# A nanobody against a bacterial cadherin domain-containing protein

The target is a cadherin domain-containing protein from an Oscillospiraceae bacterium, possibly a single domain of it. Its site combines an exposed strand with a neighbouring patch of aromatic and proline residues.

Target sequence: MNENISPPPETGTGYLVVQVTTANNAIPLANAAVTIRESDGGTVLYELRSGPDGRTDRVGLSAPPRSLSMSPSENRPYALYNIEVRLSDYENAFYQNVPVFDGITAIQQANLRPTPENGSPGDFTLNDGQQFEGEEPKLWRG

Starting nanobody: DVQLVESGGGLVQPGGSLRLSCAASESIAGIRMLAWYRQGPGEQRELVAVITNSNTEAYADSVKGRFTISRDNAKNMVYLLMSNLRPEDTAVYYCNRLGGEPWGQGTQVTVSS

Co-folded model of the target and the binder:
Amino acid sequence: MNENISPPPETGTGYLVVQVTTANNAIPLANAAVTIRESDGGTVLYELRSGPDGRTDRVGLSAPPRSLSMSPSENRPYALYNIEVRLSDYENAFYQNVPVFDGITAIQQANLRPTPENGSPGDFTLNDGQQFEGEEPKLWRG
Amino acid sequence: DVQLVESGGGLVQPGGSLRLSCAASESIAGIRMLAWYRQGPGEQRELVAVITNSNTEAYADSVKGRFTISRDNAKNMVYLLMSNLRPEDTAVYYCNRLGGEPWGQGTQVTVSS
């Protein structure tokens, strides 16, 4: 093998907050455990808890620098992260491929469903078009 | 090619509000990331807000807490609700798919007393 399959993102910093709710985003949920990972499944970057308003602390995450996208290039202007949210009495939630942009705060809405009456927590993944293959341009313009 | 037409700009006093609209010529339901950009006088176009089709919203720090992006896939509309406007928000605002072309004409927002 003569090189890395994809180059790592250059230095830049975006931000992420997770907002944890139930009842169609109407009721904030405190003390939910939130795990943020790199999108390719490995490294845990943060383990957070939601506060009384349902929001985690805002955390910094690597993203491609915005200055590198000032002209067309093959480099996409964001990095992707995966989020898992767990709270007792609620189904686990999993959000794949959350985009984070340099200098920008992403807010991921995590509306949890209560665990069914007969009682095992289910894993629940919101995969609403989380793959970007058909929509990403070959050249990015800023 | 989806054509996106911006509207709703105007002259507003500091502290005021506007809602910008972006009408698409075709369905936006399959477009994963839609965005508002702005370009102030003598400045480069900058990303202001992004909305995905998976419940992620993203905002530049300069507008966080004041602006809200939304999309209505059934009406093929993207919106930017701007509140507590400041003179530095003065710009032409553009809607596009992230990384997309072509650009529309934009809609002018002027915040001035």
């Amino acid at each position: 093998m003569n090189e890395n399959i994809s180059p790592p993102p250059e230095t830049g910093t975006g931000y992420l907050v997770v907002q944890v709710t139930t009842a169609n985003n109407a009721i904030p949920l405190a003390n939910a455990a939130v795990t943020i990972r790199e999108s390719d499944g490995g490294t845990v970057l943060y383990e957070l808890r939601s506060g009384p308003d349902g929001r985690t602390d805002r955390v910094g995450l690597s993203a491609p620098p915005r200055s590198l996208s000032m002209s067309p290039s093959e480099n996409r202007p964001y990095a992707l992260y995966n989020i898992e949210v767990r709270l007792s009495d609620y189904e686990n939630a999993f959000y794949q491929n959350v985009p984070v942009f340099d200098g920008i705060t992403a807010i991921q809405q995590a509306n949890l469903r209560p665990t069914p009456e007969n009682g095992s927590p289910g894993d629940f993944t919101l995969n609403d078009g989380q793959q970007f293959e058909g929509e990403e341009p070959k050249l990015w313009r800023g | 090619d989806v054509q996106l037409v911006e509207s709703g700009g105007g002259l507003v006093q500091p502290g005021g509000s506007l809602r910008l609209s972006c009408a698409a010529s075709e369905s936006i339901a399959g477009i994963r990331m839609l965005a508002w950009y702005r370009q102030g006088p003598g400045e480069q176009r900058e990303l202001v807000a992004v909305i995905t089709n998976s419940n992620t919203e993203a905002y530049a720090d300069s507008v966080k807490g004041r602006f809200t992006i939304s999309r209505d896939n059934a009406k093929n509309m993207v919106y930017l609700l701007m509140s507590n406007l400041r003179p530095e928000d003065t710009a032409v605002y553009y809607c596009n798919r992230l990384g997309g072309e072509p650009w529309g004409q934009g809609t002018q927002v002027t915040v001035s007393s």

All structures and mutational effects described here are computed predictions, not measurements. Residues are numbered sequentially along each chain, not by an antibody scheme.

Initially, the binder's CDR2 pairs its backbone with target T105, I107 and Q109. Binder M33, L47, V50, T52 and L98 cover the patch formed by target Y78, P99 and F101. Each candidate is compared with the reference, the best design so far.

## 1. N53R

N53R, in CDR2, makes binding far less likely, by the model. The asparagine only grazes target G129, and the arginine variant cannot be placed reliably, so the contacts leave the loss unexplained. The starting design remains the reference.

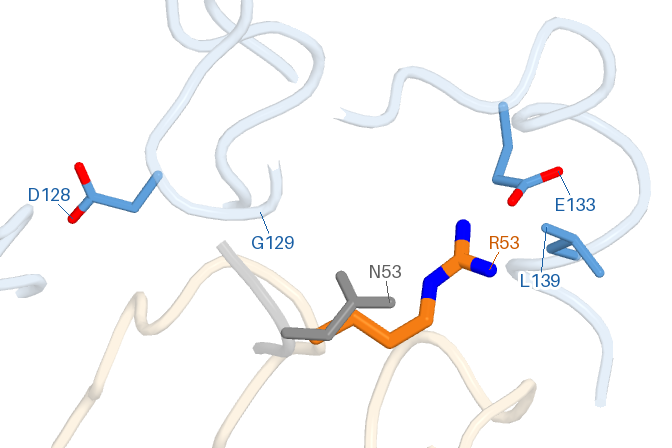
N53R near target D128, G129 and E133, with the old side chain gray, the new one orange and target residues blue. Each close-up shows one of several predicted models, with close polar atoms joined by dashes; the text goes by what most predictions agree on, which may be fewer bonds.

## 2. A58G

With A58G, in CDR2, the nanobody is predicted to bind far more tightly and becomes the reference. Alanine rests against target A106, whereas glycine only skims I104, T105 and A106. Binder position 58 lies between two strand-pairing residues, so removing its methyl group may let the backbones fit together more comfortably.

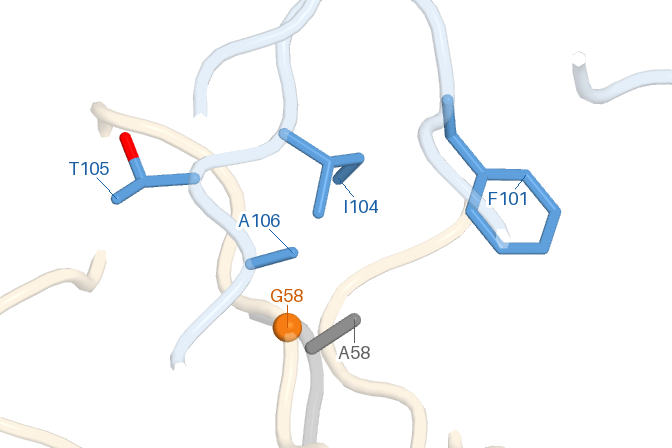
A58G beside target I104, T105 and A106.

## 3. L98Y

The CDR3 mutation L98Y is rejected, as the model finds binding far less likely. Leucine nestles among target Y78, F101 and W140. No dependable complex emerges with tyrosine, whose larger ring and polar hydroxyl may not fit this aromatic cluster.

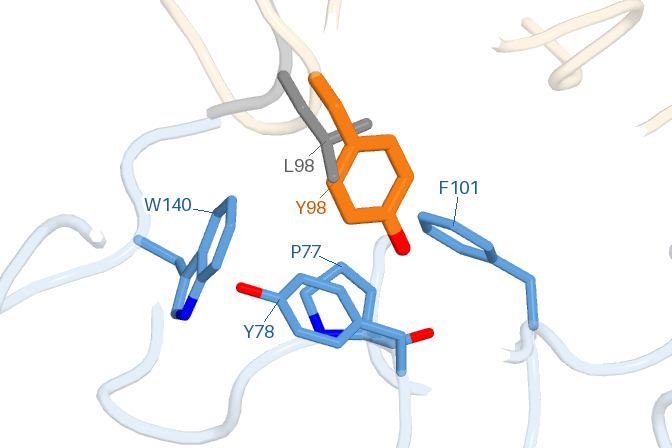
L98Y laid onto the reference pose, among target Y78, F101 and W140.

## 4. M33I

M33I, in CDR1, leaves predicted binding about the same and is not kept. Both side chains touch target Y78, P99 and F101, suggesting that this surface accepts either aliphatic shape.

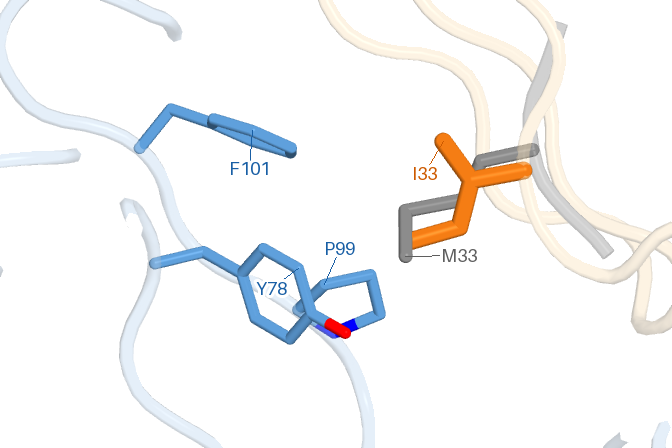
M33I against target Y78, P99 and F101.

## 5. S54N+Y59K

The CDR2 candidate S54N+Y59K is predicted to bind more weakly and is dropped. Both positions keep their backbone hydrogen bonds, and binder N54 adds contacts with target Q131 and F132. However, K59 loses tyrosine's contact with target I107, and binder K64 leaves target T105. These losses may outweigh the gain, though neither mutation is tested alone.

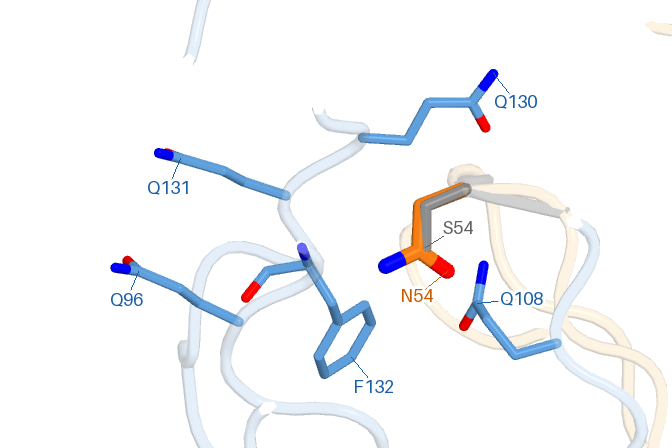
S54N near target Q108, Q131 and F132.

## 6. R32N+T56L

R32N+T56L, spanning CDR1 and CDR2, is predicted to bind more tightly and becomes the reference. Binder position 32 gives up a hydrogen bond to the target N97 backbone and a contact with F132. Position 56 trades a hydrogen bond to target Q108 for packing against A106 and Q108. Leucine's nonpolar cover of the strand is a plausible benefit, but the gain belongs to the pair.

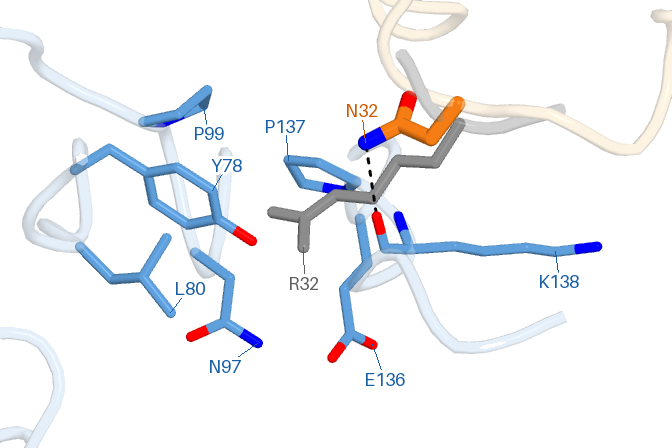
R32N near target N97, P99 and P137.

## 7. N32S+L56I

Far weaker binding is predicted for N32S+L56I, so the reference stands. Binder S32 reaches target F132, while I56 contacts target V98 in place of A106. Binder S54 and N55 lose backbone hydrogen bonds to target Q108 and Q109, respectively. Isoleucine branches closer to the backbone than leucine and may disturb strand pairing, although serine could also contribute.

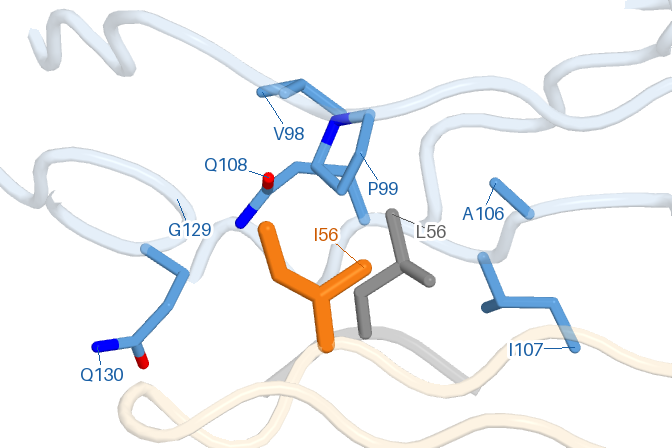
L56I beside target V98, A106 and Q108.

## 8. S54A+Y59W

S54A+Y59W makes little difference to predicted binding and is set aside. Binder A54 still bonds to target Q108 through its backbone, which needs no serine hydroxyl. W59 keeps the backbone bond to target T105 and adds contact with I107, while binder L98 loses contact with target Y78. These changes may offset one another.

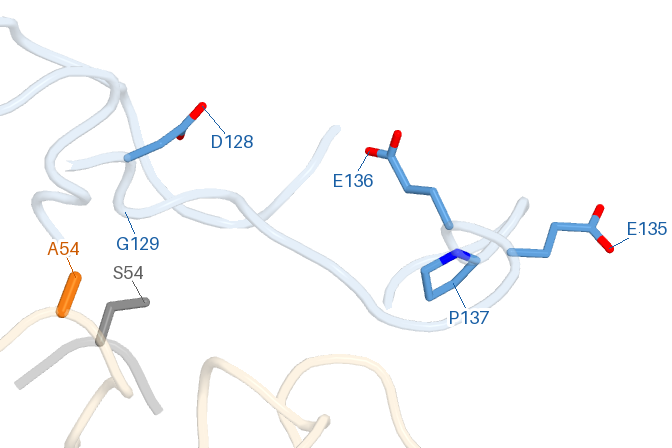
S54A with target D128, G129 and E135.

## 9. S54Y+L56R

By the model, S54Y+L56R is far less likely to bind, and it is discarded. In the reference, both positions engage target Q108, and L56 also covers target A106. The candidate has no reliable placement; added bulk and charge beside the paired strand may be responsible.

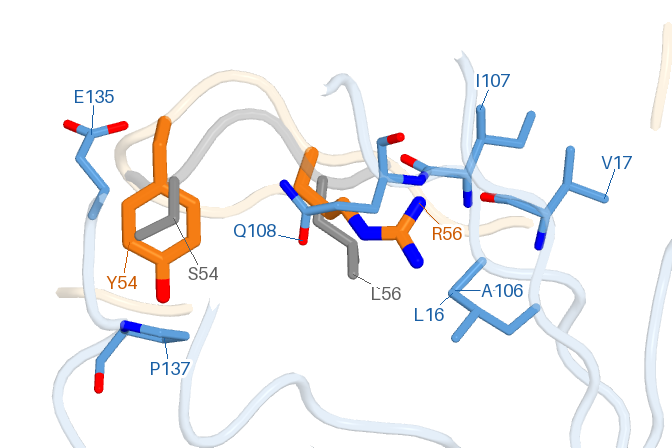
S54Y+L56R laid onto the reference pose, near target A106, Q108 and E135.

## 10. G99I

Predicted binding is essentially unchanged by G99I, in CDR3, so glycine stays. Glycine lightly brushes target P72 and W140, whereas isoleucine lies against R76 and P77 as the nanobody shifts. The new packing brings no evident net benefit.

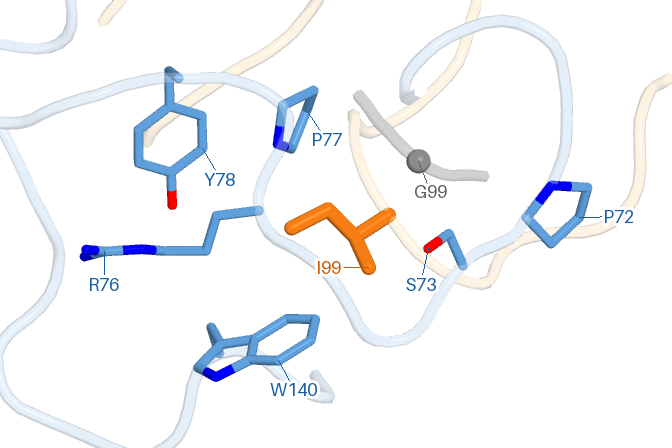
G99I near target P72, R76, P77 and W140.

## 11. N32Y+E101D

N32Y+E101D, in CDR1 and CDR3, is predicted to bind more weakly and is not retained. Binder N32 has no steady partner, while Y32 bonds to the target N97 backbone and touches P99. Shortening binder E101 removes a faint contact with target P72. The nanobody also moves, and the local contacts do not explain the decline.

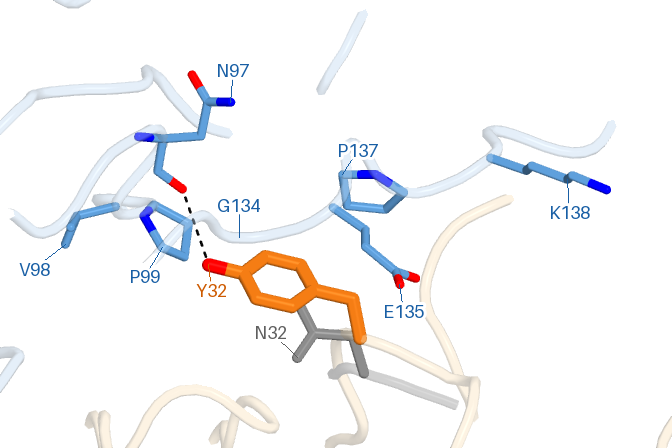
N32Y beside target N97, V98 and P99.

## 12. S54N+N55D

Tighter binding is predicted for S54N+N55D, which becomes the reference. Binder N54 keeps its backbone bond to target Q108, meets F132 and hydrogen-bonds to the E133 backbone. Binder D55 preserves the bonds to target Q108 and Q109 but loses packing against Q109. The added link to the target loop may help, yet S54N also appears in candidate 5 and cannot take sole credit.

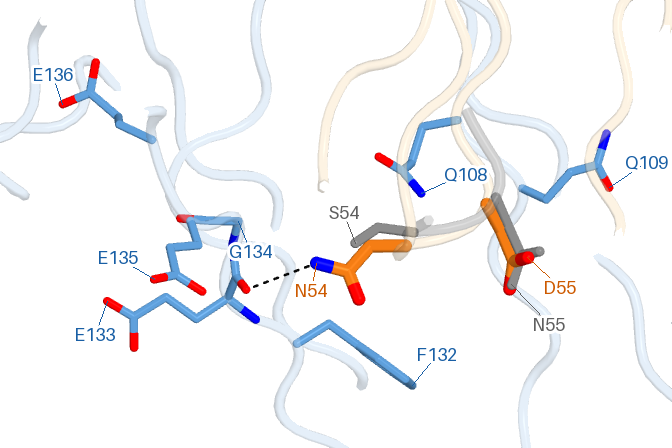
S54N+N55D with target Q108, Q109, F132 and E133.

## 13. T52Y

T52Y, in CDR2, is predicted to bind far more weakly and is rejected. Threonine sits against target P99, while tyrosine reaches F132 in a shifted complex. Despite some new contacts, binder Q44 loses target M70, L47 loses target F101, and N54 loses its bond to target Q108. The large ring appears to lever the interface out of position.

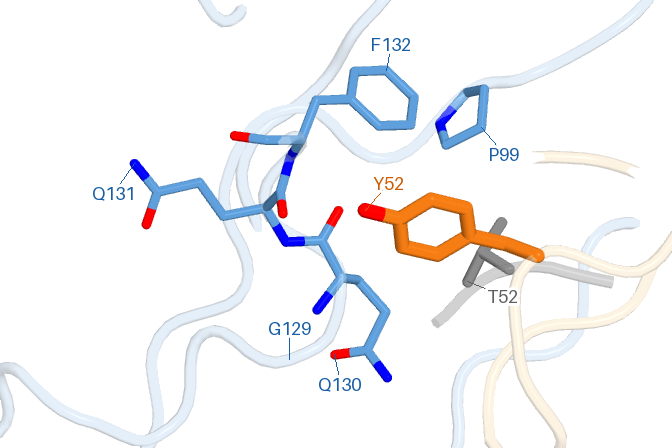
T52Y near target P99 and F132.

## 14. M33W

M33W weakens predicted binding, so methionine stays. Tryptophan retains the contacts with target Y78, P99 and P137 and adds L80. Contacts alone do not explain the loss; a rigid ring may fit this surface less well than an aliphatic chain.

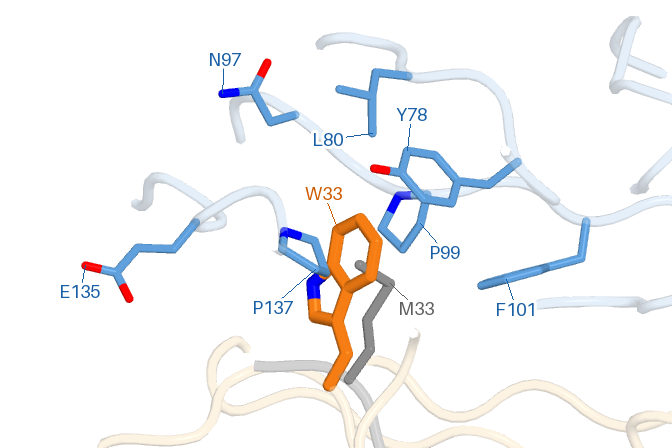
M33W among target Y78, L80, P99 and P137.

## 15. M33F+N54M

M33F+N54M is predicted to bind more weakly and is dropped. Binder F33 adds contact with target F101. M54 spreads over target V98, F132, E133 and G134 but lacks asparagine's hydrogen bond to the E133 backbone, and binder Q44 leaves target M70. Either the aromatic ring or the lost interactions could account for the result.

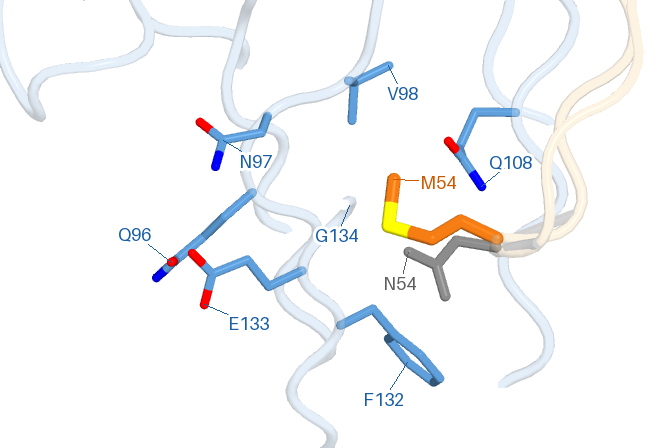
N54M beside target V98, F132, E133 and G134.

## 16. M33W+G58F

The model makes M33W+G58F far less likely to bind, and the reference is kept. No trustworthy complex is available to compare contacts. Since M33W alone costs less, G58F probably adds to the damage, placing a ring where glycine skims target I104, T105 and A106 and even alanine is disfavoured.

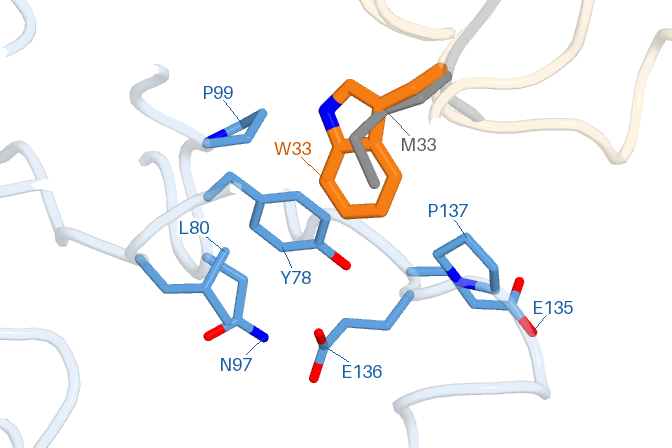
M33W laid onto the reference pose, near target Y78, P99 and P137.

## 17. V50Y+N54M

The CDR2 pair V50Y+N54M is far less likely to bind, by the model, and is not adopted. In the reference, binder V50 touches target F101 and N54 bonds to the target E133 backbone. The candidate's placement is uncertain, so crowding by tyrosine and loss of that bond are only possible causes.

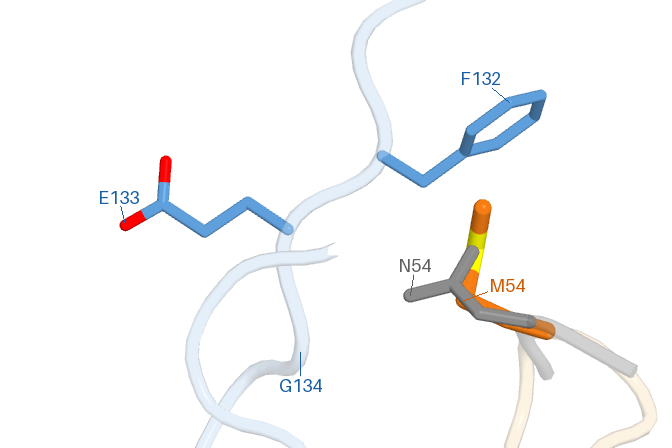
N54M laid onto the reference pose, beside target F132, E133 and G134.

## What the target asks of a binder

The best design is candidate 12, which carries R32N+S54N+N55D+T56L+A58G. Its interface is modelled with confidence, and it is predicted to bind far more tightly than the starting nanobody.

Final sequence: DVQLVESGGGLVQPGGSLRLSCAASESIAGINMLAWYRQGPGEQRELVAVITNNDLEGYADSVKGRFTISRDNAKNMVYLLMSNLRPEDTAVYYCNRLGGEPWGQGTQVTVSS

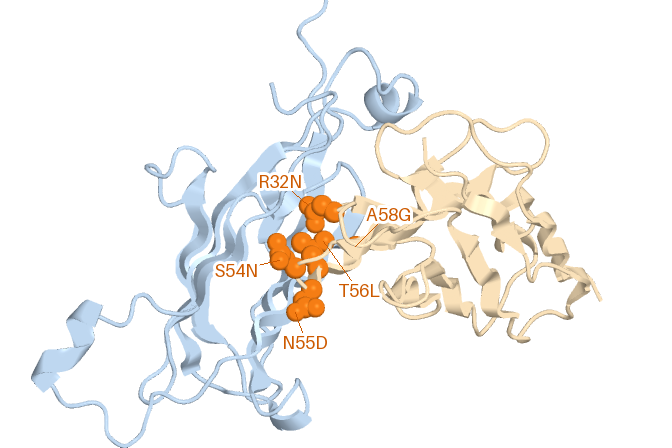
The final complex, with the target pale blue, the binder pale orange and side chains that differ from the start as orange spheres.

The predictions favour a CDR2 that lies close along the target strand, with the backbones of binder positions 55, 57 and 59 paired to target Q109, I107 and T105. Glycine at binder position 58 is the clearest single preference. Leucine at 56 covers the strand, and asparagine at 54 links to the target E133 backbone, though each is favoured only as tested with its partner, N32 and D55 respectively.

Over the target's Y78, P99, F101 and W140, the predictions favour moderately sized binder side chains: methionine or isoleucine at 33, valine at 50, threonine at 52 and leucine at 98. The framework adds support that no mutation probes, with Q44 against target M70, L47 against target F101 and I104, and D61 forming a salt bridge with target R58.

The model disfavours aromatic rings at binder positions 33, 52 and 98, and arginine at 53. Paired mutations also warn against rings at 50 and 58 and against disturbing the strand pairing. On this surface, preserving the backbone fit appears to matter more than adding contacts.